Side-chain replacements in a minibinder against a Thermoflexus cold-shock protein

The target was a cold-shock protein from Thermoflexus sp., and the starting design was an 82-residue, three-helix minibinder. All structures and outcomes here were computed rather than measured, with each sequence change judged from a model of the complex.

Target sequence: MCPRCRAEAAKPKRKLEPGRTYEGRVKWFNPEKGYGFIRCEDGTEIFFHRTAILRPGLALEADQPVTFEVELTPKGPQAVRVTPIPTSTSPVSESERSAG

Starting design: SPLEISEEIIKEVEREATRLVKESGGKISSDELKERIEKIIERVKRRRKSERERRAIEENWWKLPGAAWNAAIALLEELKAQ

The predicted pose of the binder on its target:
């Protein structure tokens, strides 16, 4: 008996899209060369330059949770507008920083 | 205006990165990949006969690890699909 199931071409893999906000954790950051990588929950890693970090001079530590957006370049995706997420404290602290 | 990296240099870095993945049999760790990519870029810089190209690489150094990484990851994913 021959099943009618046929292997189809693999579906296109999802790509990081510009204009969306993503979450990940800093895998590492090289302060001398000014670049690093962010790892997302699905295992995707994306490159970023220190100028993509929203606040100048902010040092990102390994495993720091961040949000970021993606810019597609001819050389592939890179993260921009990289913003640290406060550690697992109350979300009120994040949104209500003025309370301090 | 700032110096720009030629597409030829970027393609050379990407080609070296894919060759690294092929030679490793697709079994390269993130830490090793990172360190090898930086060595690739320094080697490509040293191969330039033009000081203008070497300075362009230095001024735009940050653009090259992403290109190498993206090329290496694309090949790793292709190898997994086989």
């Amino acid at each position: 008996m021959c099943p009618r199931c046929r292997a189809e071409a693999a579906k296109p893999k999802r790509k990081l899209e510009p204009g969306r906000t993503y979450e990940g954790r800093v895998k590492w950051f090289n302060p001398e060369k000014g670049y690093g990588f962010i790892r997302c929950e699905d295992g995707t890693e994306i490159f970023f330059h220190r100028t993509a970090i929203l606040r100048p001079g902010l040092a990102l530590e390994a495993d720091q949770p961040v949000t970021f957006e993606v810019e597609l370049t001819p050389k592939g995706p890179q993260a921009v507008r990289v913003t640290p997420i406060p550690t697992s404290t109350s979300p009120v602290s994040e949104s209500e920083r003025s309370a301090g | 205006s700032p110096l720009e990296i030629s597409e030829e240099i970027i393609k050379e870095v990407e080609r070296e990165a894919t060759r690294l993945v092929k030679e490793s049999g697709g079994k390269i760790s993130s830490d090793e990949l990172k360190e090898r990519i930086e060595k690739i870029i320094e080697r490509v810089k040293r191969r330039r006969k033009s000081e203008r190209e070497r300075r362009a690489i230095e001024e735009n150094w940050w653009k090259l690890p992403g290109a190498a990484w993206n090329a290496a990851i694309a090949l790793l994913e292709e190898l997994k699909a086989q």

The binder lay across the target's aromatic strand residues. From its third helix, Trp61 packed against target Lys33 and Tyr35, Trp62 against Phe47 and His49, Pro65 against Tyr35, and Trp69 against Phe37 and Glu45. Binder Ile10, Ala67 and Asn70 met the target's Lys75 loop, while the second helix reached target Lys27, Trp28, Asn30, Lys33 and Tyr35. Each variant was made from and compared with the best design so far, called the template.

Carrying W61F, the modelled complex appeared about as stable as the template. The smaller ring in the third helix still packed against target Lys33 and Tyr35, suggesting that phenylalanine covered this patch adequately. Binder Ser30 gained a hydrogen bond to target Glu45, and binder Glu38 lost one to Asn30. The starting design remained the template.

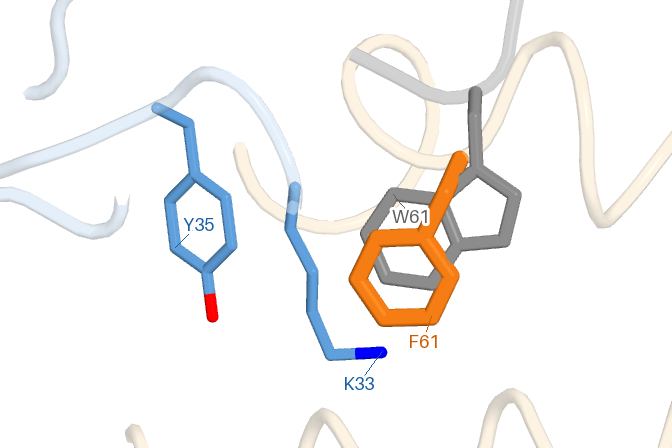
W61F beside target Lys33 and Tyr35, with the old side chain gray, the new one orange and target residues blue. Only one of the repeated predictions is pictured each time, with dashes for its possible hydrogen bonds; the text follows the consensus of the predictions, so the two can differ.

Together, I10V and N70A were predicted to hurt binding. Binder Ile10 had rested against target Lys75, and Asn70 had hydrogen-bonded to that residue's backbone, which an alanine side chain cannot do. The model could not place this variant reliably, and neither replacement could be blamed alone.

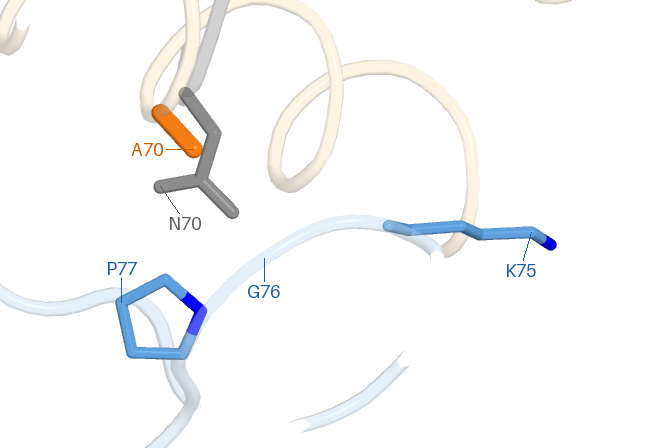
N70A beside target Lys75, Gly76 and Pro77.

Were the binder to take on K63Y, the expected result would be a loss of binding. Lys63, in the third helix, had no lasting contact with the target, yet the tyrosine variant found no dependable binding position. The contacts did not explain this.

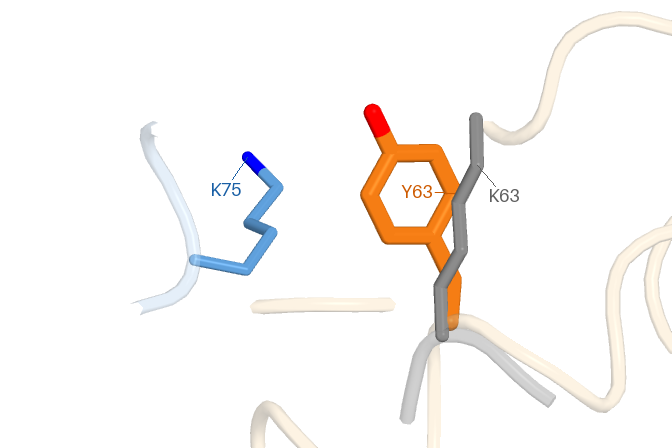
K63Y with target Lys75.

S30W and E77D, when placed in the template, shifted predicted binding very unfavorably. Binder Ser30, in the second helix, had hydrogen-bonded to target Lys27, whereas Glu77 had no regular partner. The modelled arrangement became uncertain. Tryptophan may have been too bulky for the polar site, but its effect was not separated from that of E77D.

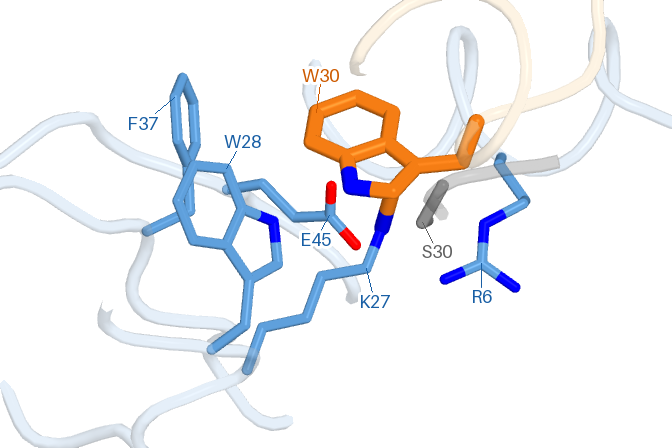
S30W among target Lys27, Trp28, Phe37 and Glu45.

In the I10P variant, predicted recognition of the target was about equal to that of the template. The first helix lost its packing against target Lys75, while binder Asn70 gained a hydrogen bond to the backbone of target Pro77. The isoleucine contact seemed dispensable, but proline was not carried forward.

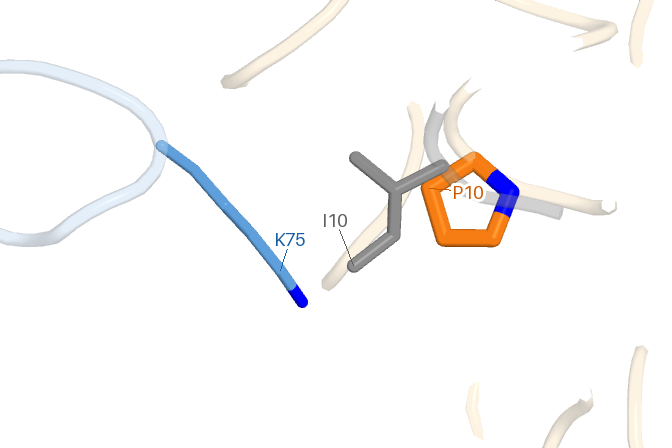
I10P beside target Lys75.

The pair W62R and E77M gave much poorer predicted binding. Binder Trp62 had lain against target Phe47 and His49, and Glu77 had made no consistent contact. No trustworthy complex emerged. A flexible, charged arginine may suit those rings poorly, although the methionine could also have contributed.

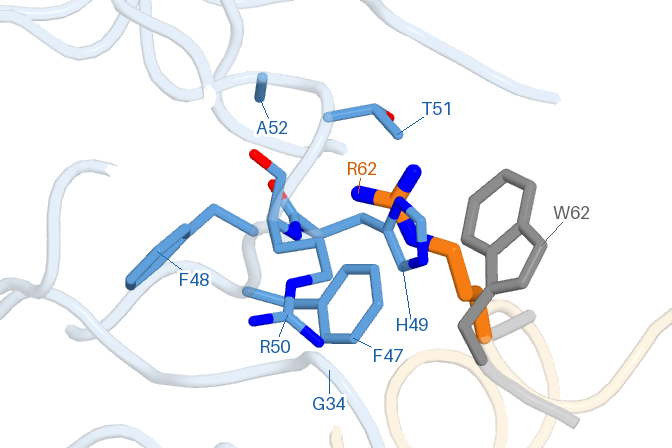
W62R, overlaid on the template's pose, near target Phe47, His49 and Arg50.

With E42T, the modelled complex looked about as stable as the template. Binder Glu42, in the second helix, had formed a salt bridge with target Lys33, and the short, neutral threonine made no lasting contact. The bridge apparently added little, as is common for ion pairs exposed to water. The template was unchanged.

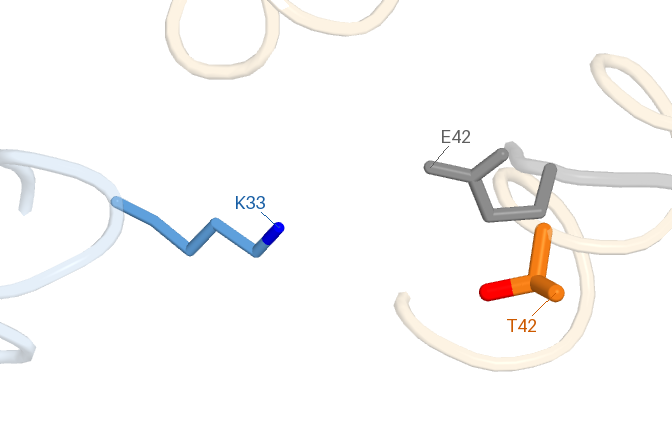
E42T beside target Lys33.

I10S seemed to help binding in the prediction. Serine only grazed target Lys75, where isoleucine had packed. Binder Asn70 gained the hydrogen bond to the target's Pro77 backbone, and binder Asp31 came near the like charge of target Glu45. That hydrogen bond had also appeared with I10P without benefit, so the contacts left the gain unexplained. This variant became the template.

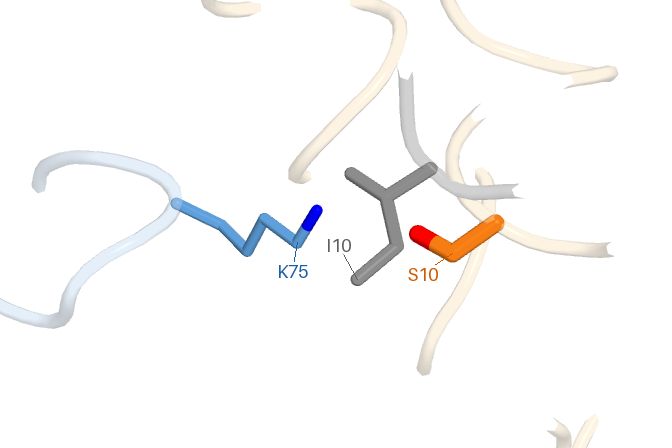
I10S beside target Lys75.

Introducing G66M was predicted to make little difference to binding. Binder Gly66 had scarcely reached target Phe47 and Lys75, while methionine extended from the third helix to pack against Phe47 and Gln78. Meanwhile, binder Glu38 lost its hydrogen bond to target Asn30 and its packing on Tyr35, and Glu42 lost its salt bridge to Lys33. Gains and losses may have cancelled, and the replacement was not kept.

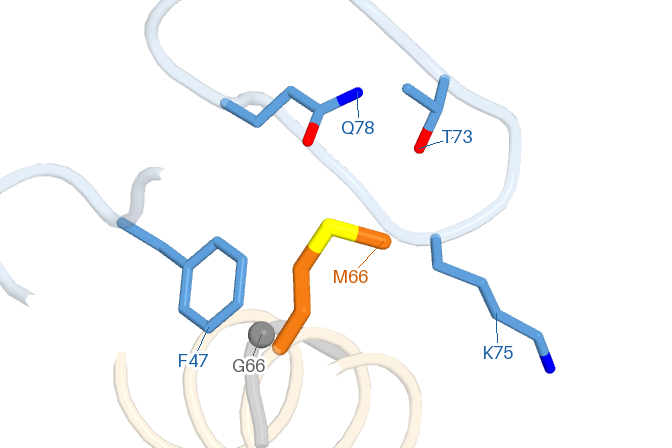
G66M among target Phe47, Lys75 and Gln78.

W62P, when placed in the template, shifted predicted binding unfavorably. Proline touched target His49, as tryptophan had, but neighboring binder Trp61 lost its packing against target Tyr35. The smaller ring may have supported this part of the interface less well in this template.

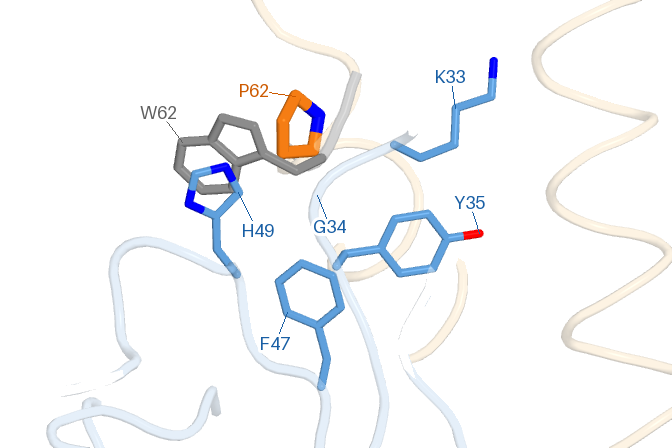
W62P near target Tyr35, Phe47 and His49.

In the variant combining L20V and W62P, predicted recognition was poorer than in the template. Neither leucine nor valine at binder position 20 held a contact with the target, and Pro62 again met target His49. Binder Glu14 and Glu38 gained packing against target Lys75 and Lys33, respectively, and Asp31 was no longer close to Glu45, but the Glu38 hydrogen bond to Asn30 and the Glu42 salt bridge were lost. L20V evidently did not rescue the proline variant.

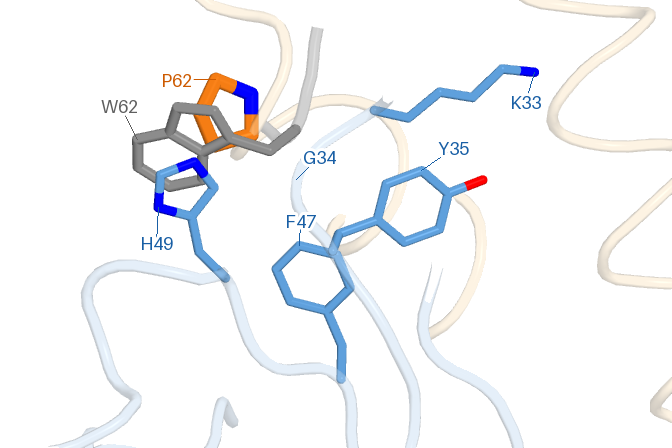
W62P, from the variant also carrying L20V, near target Lys33, Tyr35 and His49.

The computed outcome for S30T was poorer binding. Serine and threonine both only brushed target Glu45, so the contacts offered no reason why an added methyl group should matter.

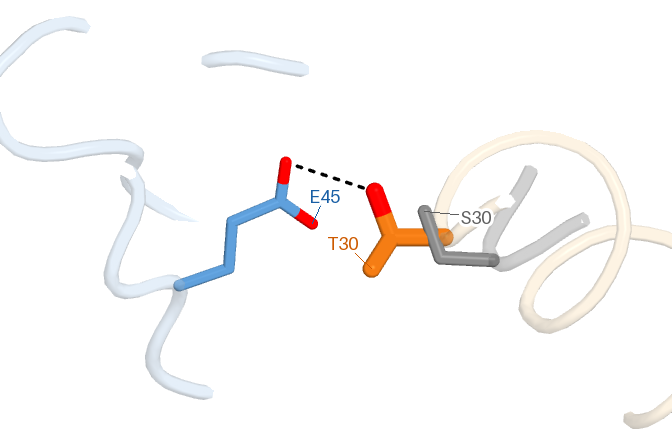
S30T beside target Glu45.

Carrying P65V, the modelled complex appeared far more stable than the template. Binder Pro65 had packed against target Tyr35, and valine reached both Tyr35 and Phe47. Its branched, nonpolar side chain probably fitted better between these rings, and restoring a backbone NH may have steadied the third helix. Binder Trp62 gained a hydrogen bond to target His49, and Glu14 packed against Lys75. The gain came despite losing the Glu38 bond to target Asn30, the Glu42 bridge to Lys33 and the Trp61 packing on Tyr35. This variant became the template, carrying I10S and P65V.

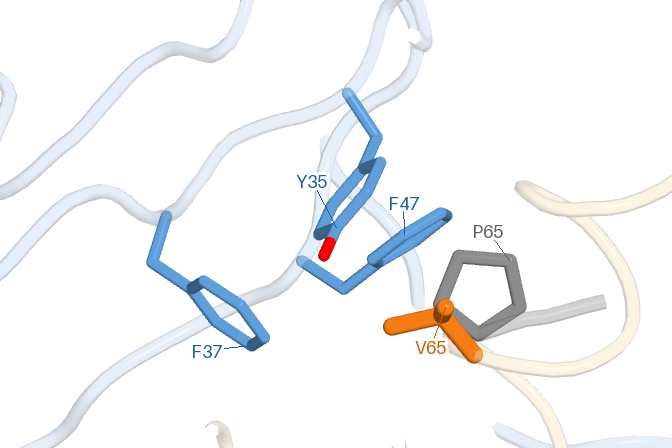
P65V among target Tyr35, Phe37 and Phe47.

Together, W62H and N70W were predicted to hurt binding greatly. Binder His62 still packed against target Phe47 and His49 but lacked tryptophan's hydrogen bond to His49. Binder Asn70 had bonded to the backbones of target Lys75 and Pro77 and rested on Gly76. Trp70 kept the Pro77 bond and packed against Ile46, Gly76 and Pro77, but lost the Lys75 bond, and binder Glu14 also left Lys75. The added bulk apparently did not make up for the lost interactions, though neither replacement was isolated.

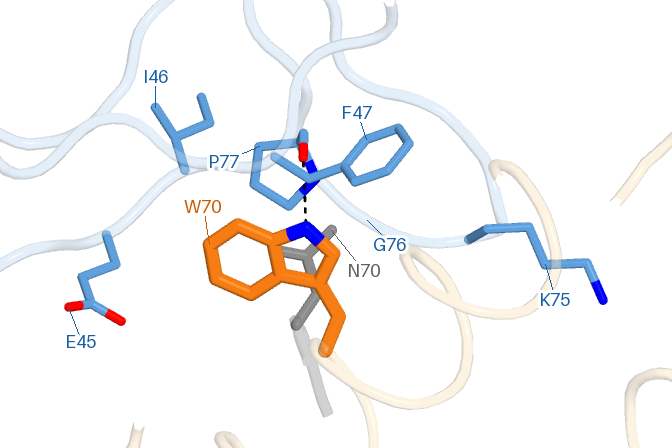
N70W among target Ile46, Lys75, Gly76 and Pro77.

Were this template to take on S30T, essentially no change in binding would be expected. Binder Ser30 now hydrogen-bonded to target Glu45, and threonine's hydroxyl did the same. The earlier penalty thus seemed to depend on the surrounding design. Serine was retained.

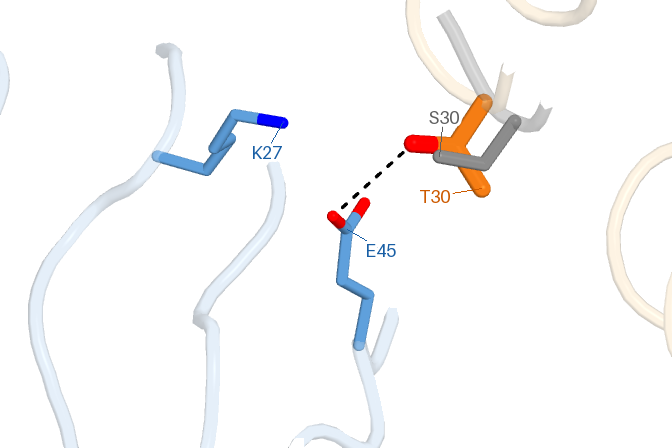
S30T near target Lys27 and Glu45.

W62P, placed in the same template, left predicted binding about where it was. Proline gave up tryptophan's packing on target Phe47 and its hydrogen bond to His49, but packed against Tyr35 and His49, while binder Glu77 reached target Arg14. With binder Val65 now covering Phe47, the large ring may have mattered less than before. Trp62 stayed.

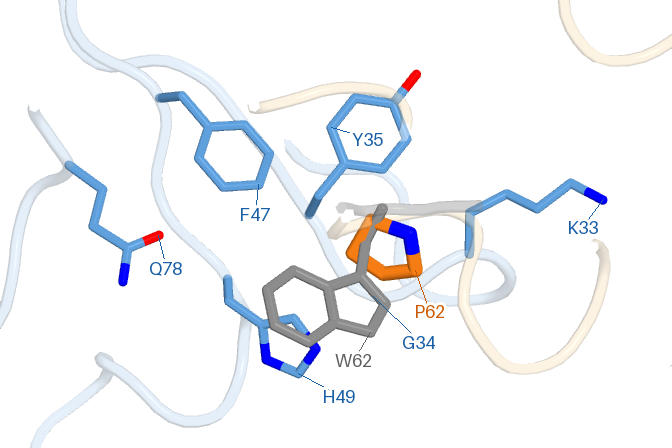
W62P among target Tyr35, Phe47 and His49.

In the S30K variant, predicted recognition was roughly equal to that of the template. Lysine traded serine's hydrogen bond to target Glu45 for packing against that residue and a hydrogen bond to the backbone of target Gly43. The site apparently had room for a long, flexible polar side chain, but the template was unchanged.

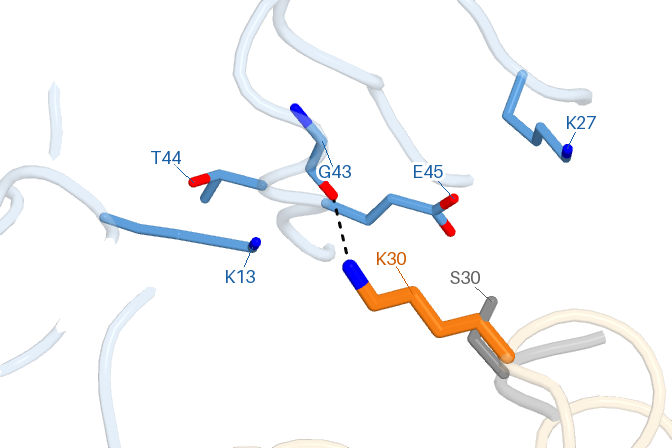
S30K near target Lys27, Gly43 and Glu45.

The pair K34V and G66M gave improved predicted binding. Binder Lys34, in the second helix, had packed against target Phe37 and formed a salt bridge with Glu45, but also sat near the positive charge of Lys27. Valine gave up both charge interactions and nestled against target Trp28, Tyr35 and Phe37, a setting suited to a nonpolar side chain. Binder Met66 again packed against target Phe47 and Gln78, which glycine could not fill out, while Trp61 lost contact with Lys33. G66M alone had been neutral, but in an earlier template, so the credit could not be divided. Both replacements were kept.

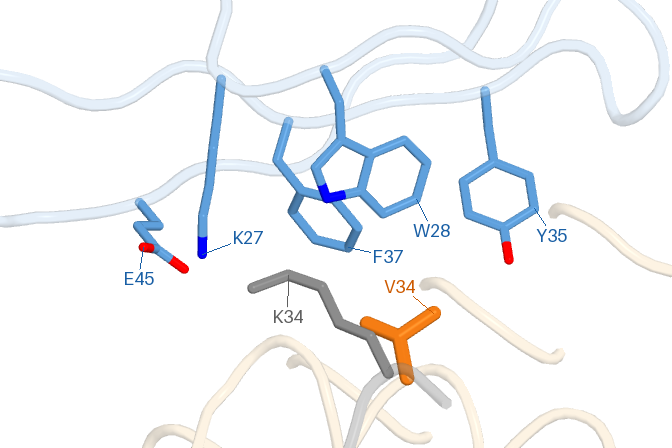
K34V among target Lys27, Trp28, Tyr35, Phe37 and Glu45.

The best design overall carried I10S, K34V, P65V and G66M. It was predicted to bind far better than the starting design, and its interface was modelled with confidence.

Final design: SPLEISEEISKEVEREATRLVKESGGKISSDELVERIEKIIERVKRRRKSERERRAIEENWWKLVMAAWNAAIALLEELKAQ

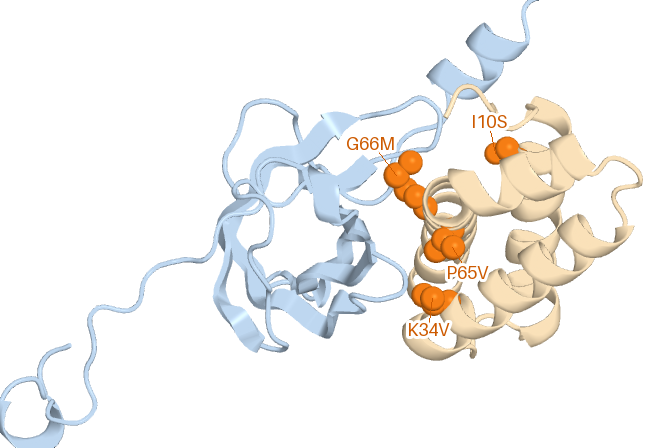
The final complex, with the target pale blue, the binder pale orange and side chains that differ from the start shown as orange spheres.

The predictions favored nonpolar cover for the target's aromatic face. Valine at binder position 65, against target Tyr35 and Phe47, gave the largest gain from a single replacement. Around it, binder Val34 covered Trp28, Tyr35 and Phe37, Met66 covered Phe47 and Gln78, and Trp69, which was never varied, covered Phe37, Glu45 and Ile46. Binder Trp62 offered both packing and a hydrogen bond at target His49, although proline was tolerated there once Val65 was present.

At the rim, the favored design used polar partners. Binder Asn70 bonded to the backbone of the target's Lys75 loop, Ser30 to Lys27 and Glu45, Asp31 to Lys27 and Trp28, Glu38 to Lys33 and Tyr35, and Glu14 to Lys75. Serine was preferred to isoleucine at binder position 10, and the Glu42 salt bridge appeared dispensable. The predictions argued against tyrosine at binder position 63 and, less firmly because they were tried only in pairs, against tryptophan at 30, arginine or histidine at 62, and alanine or tryptophan at 70.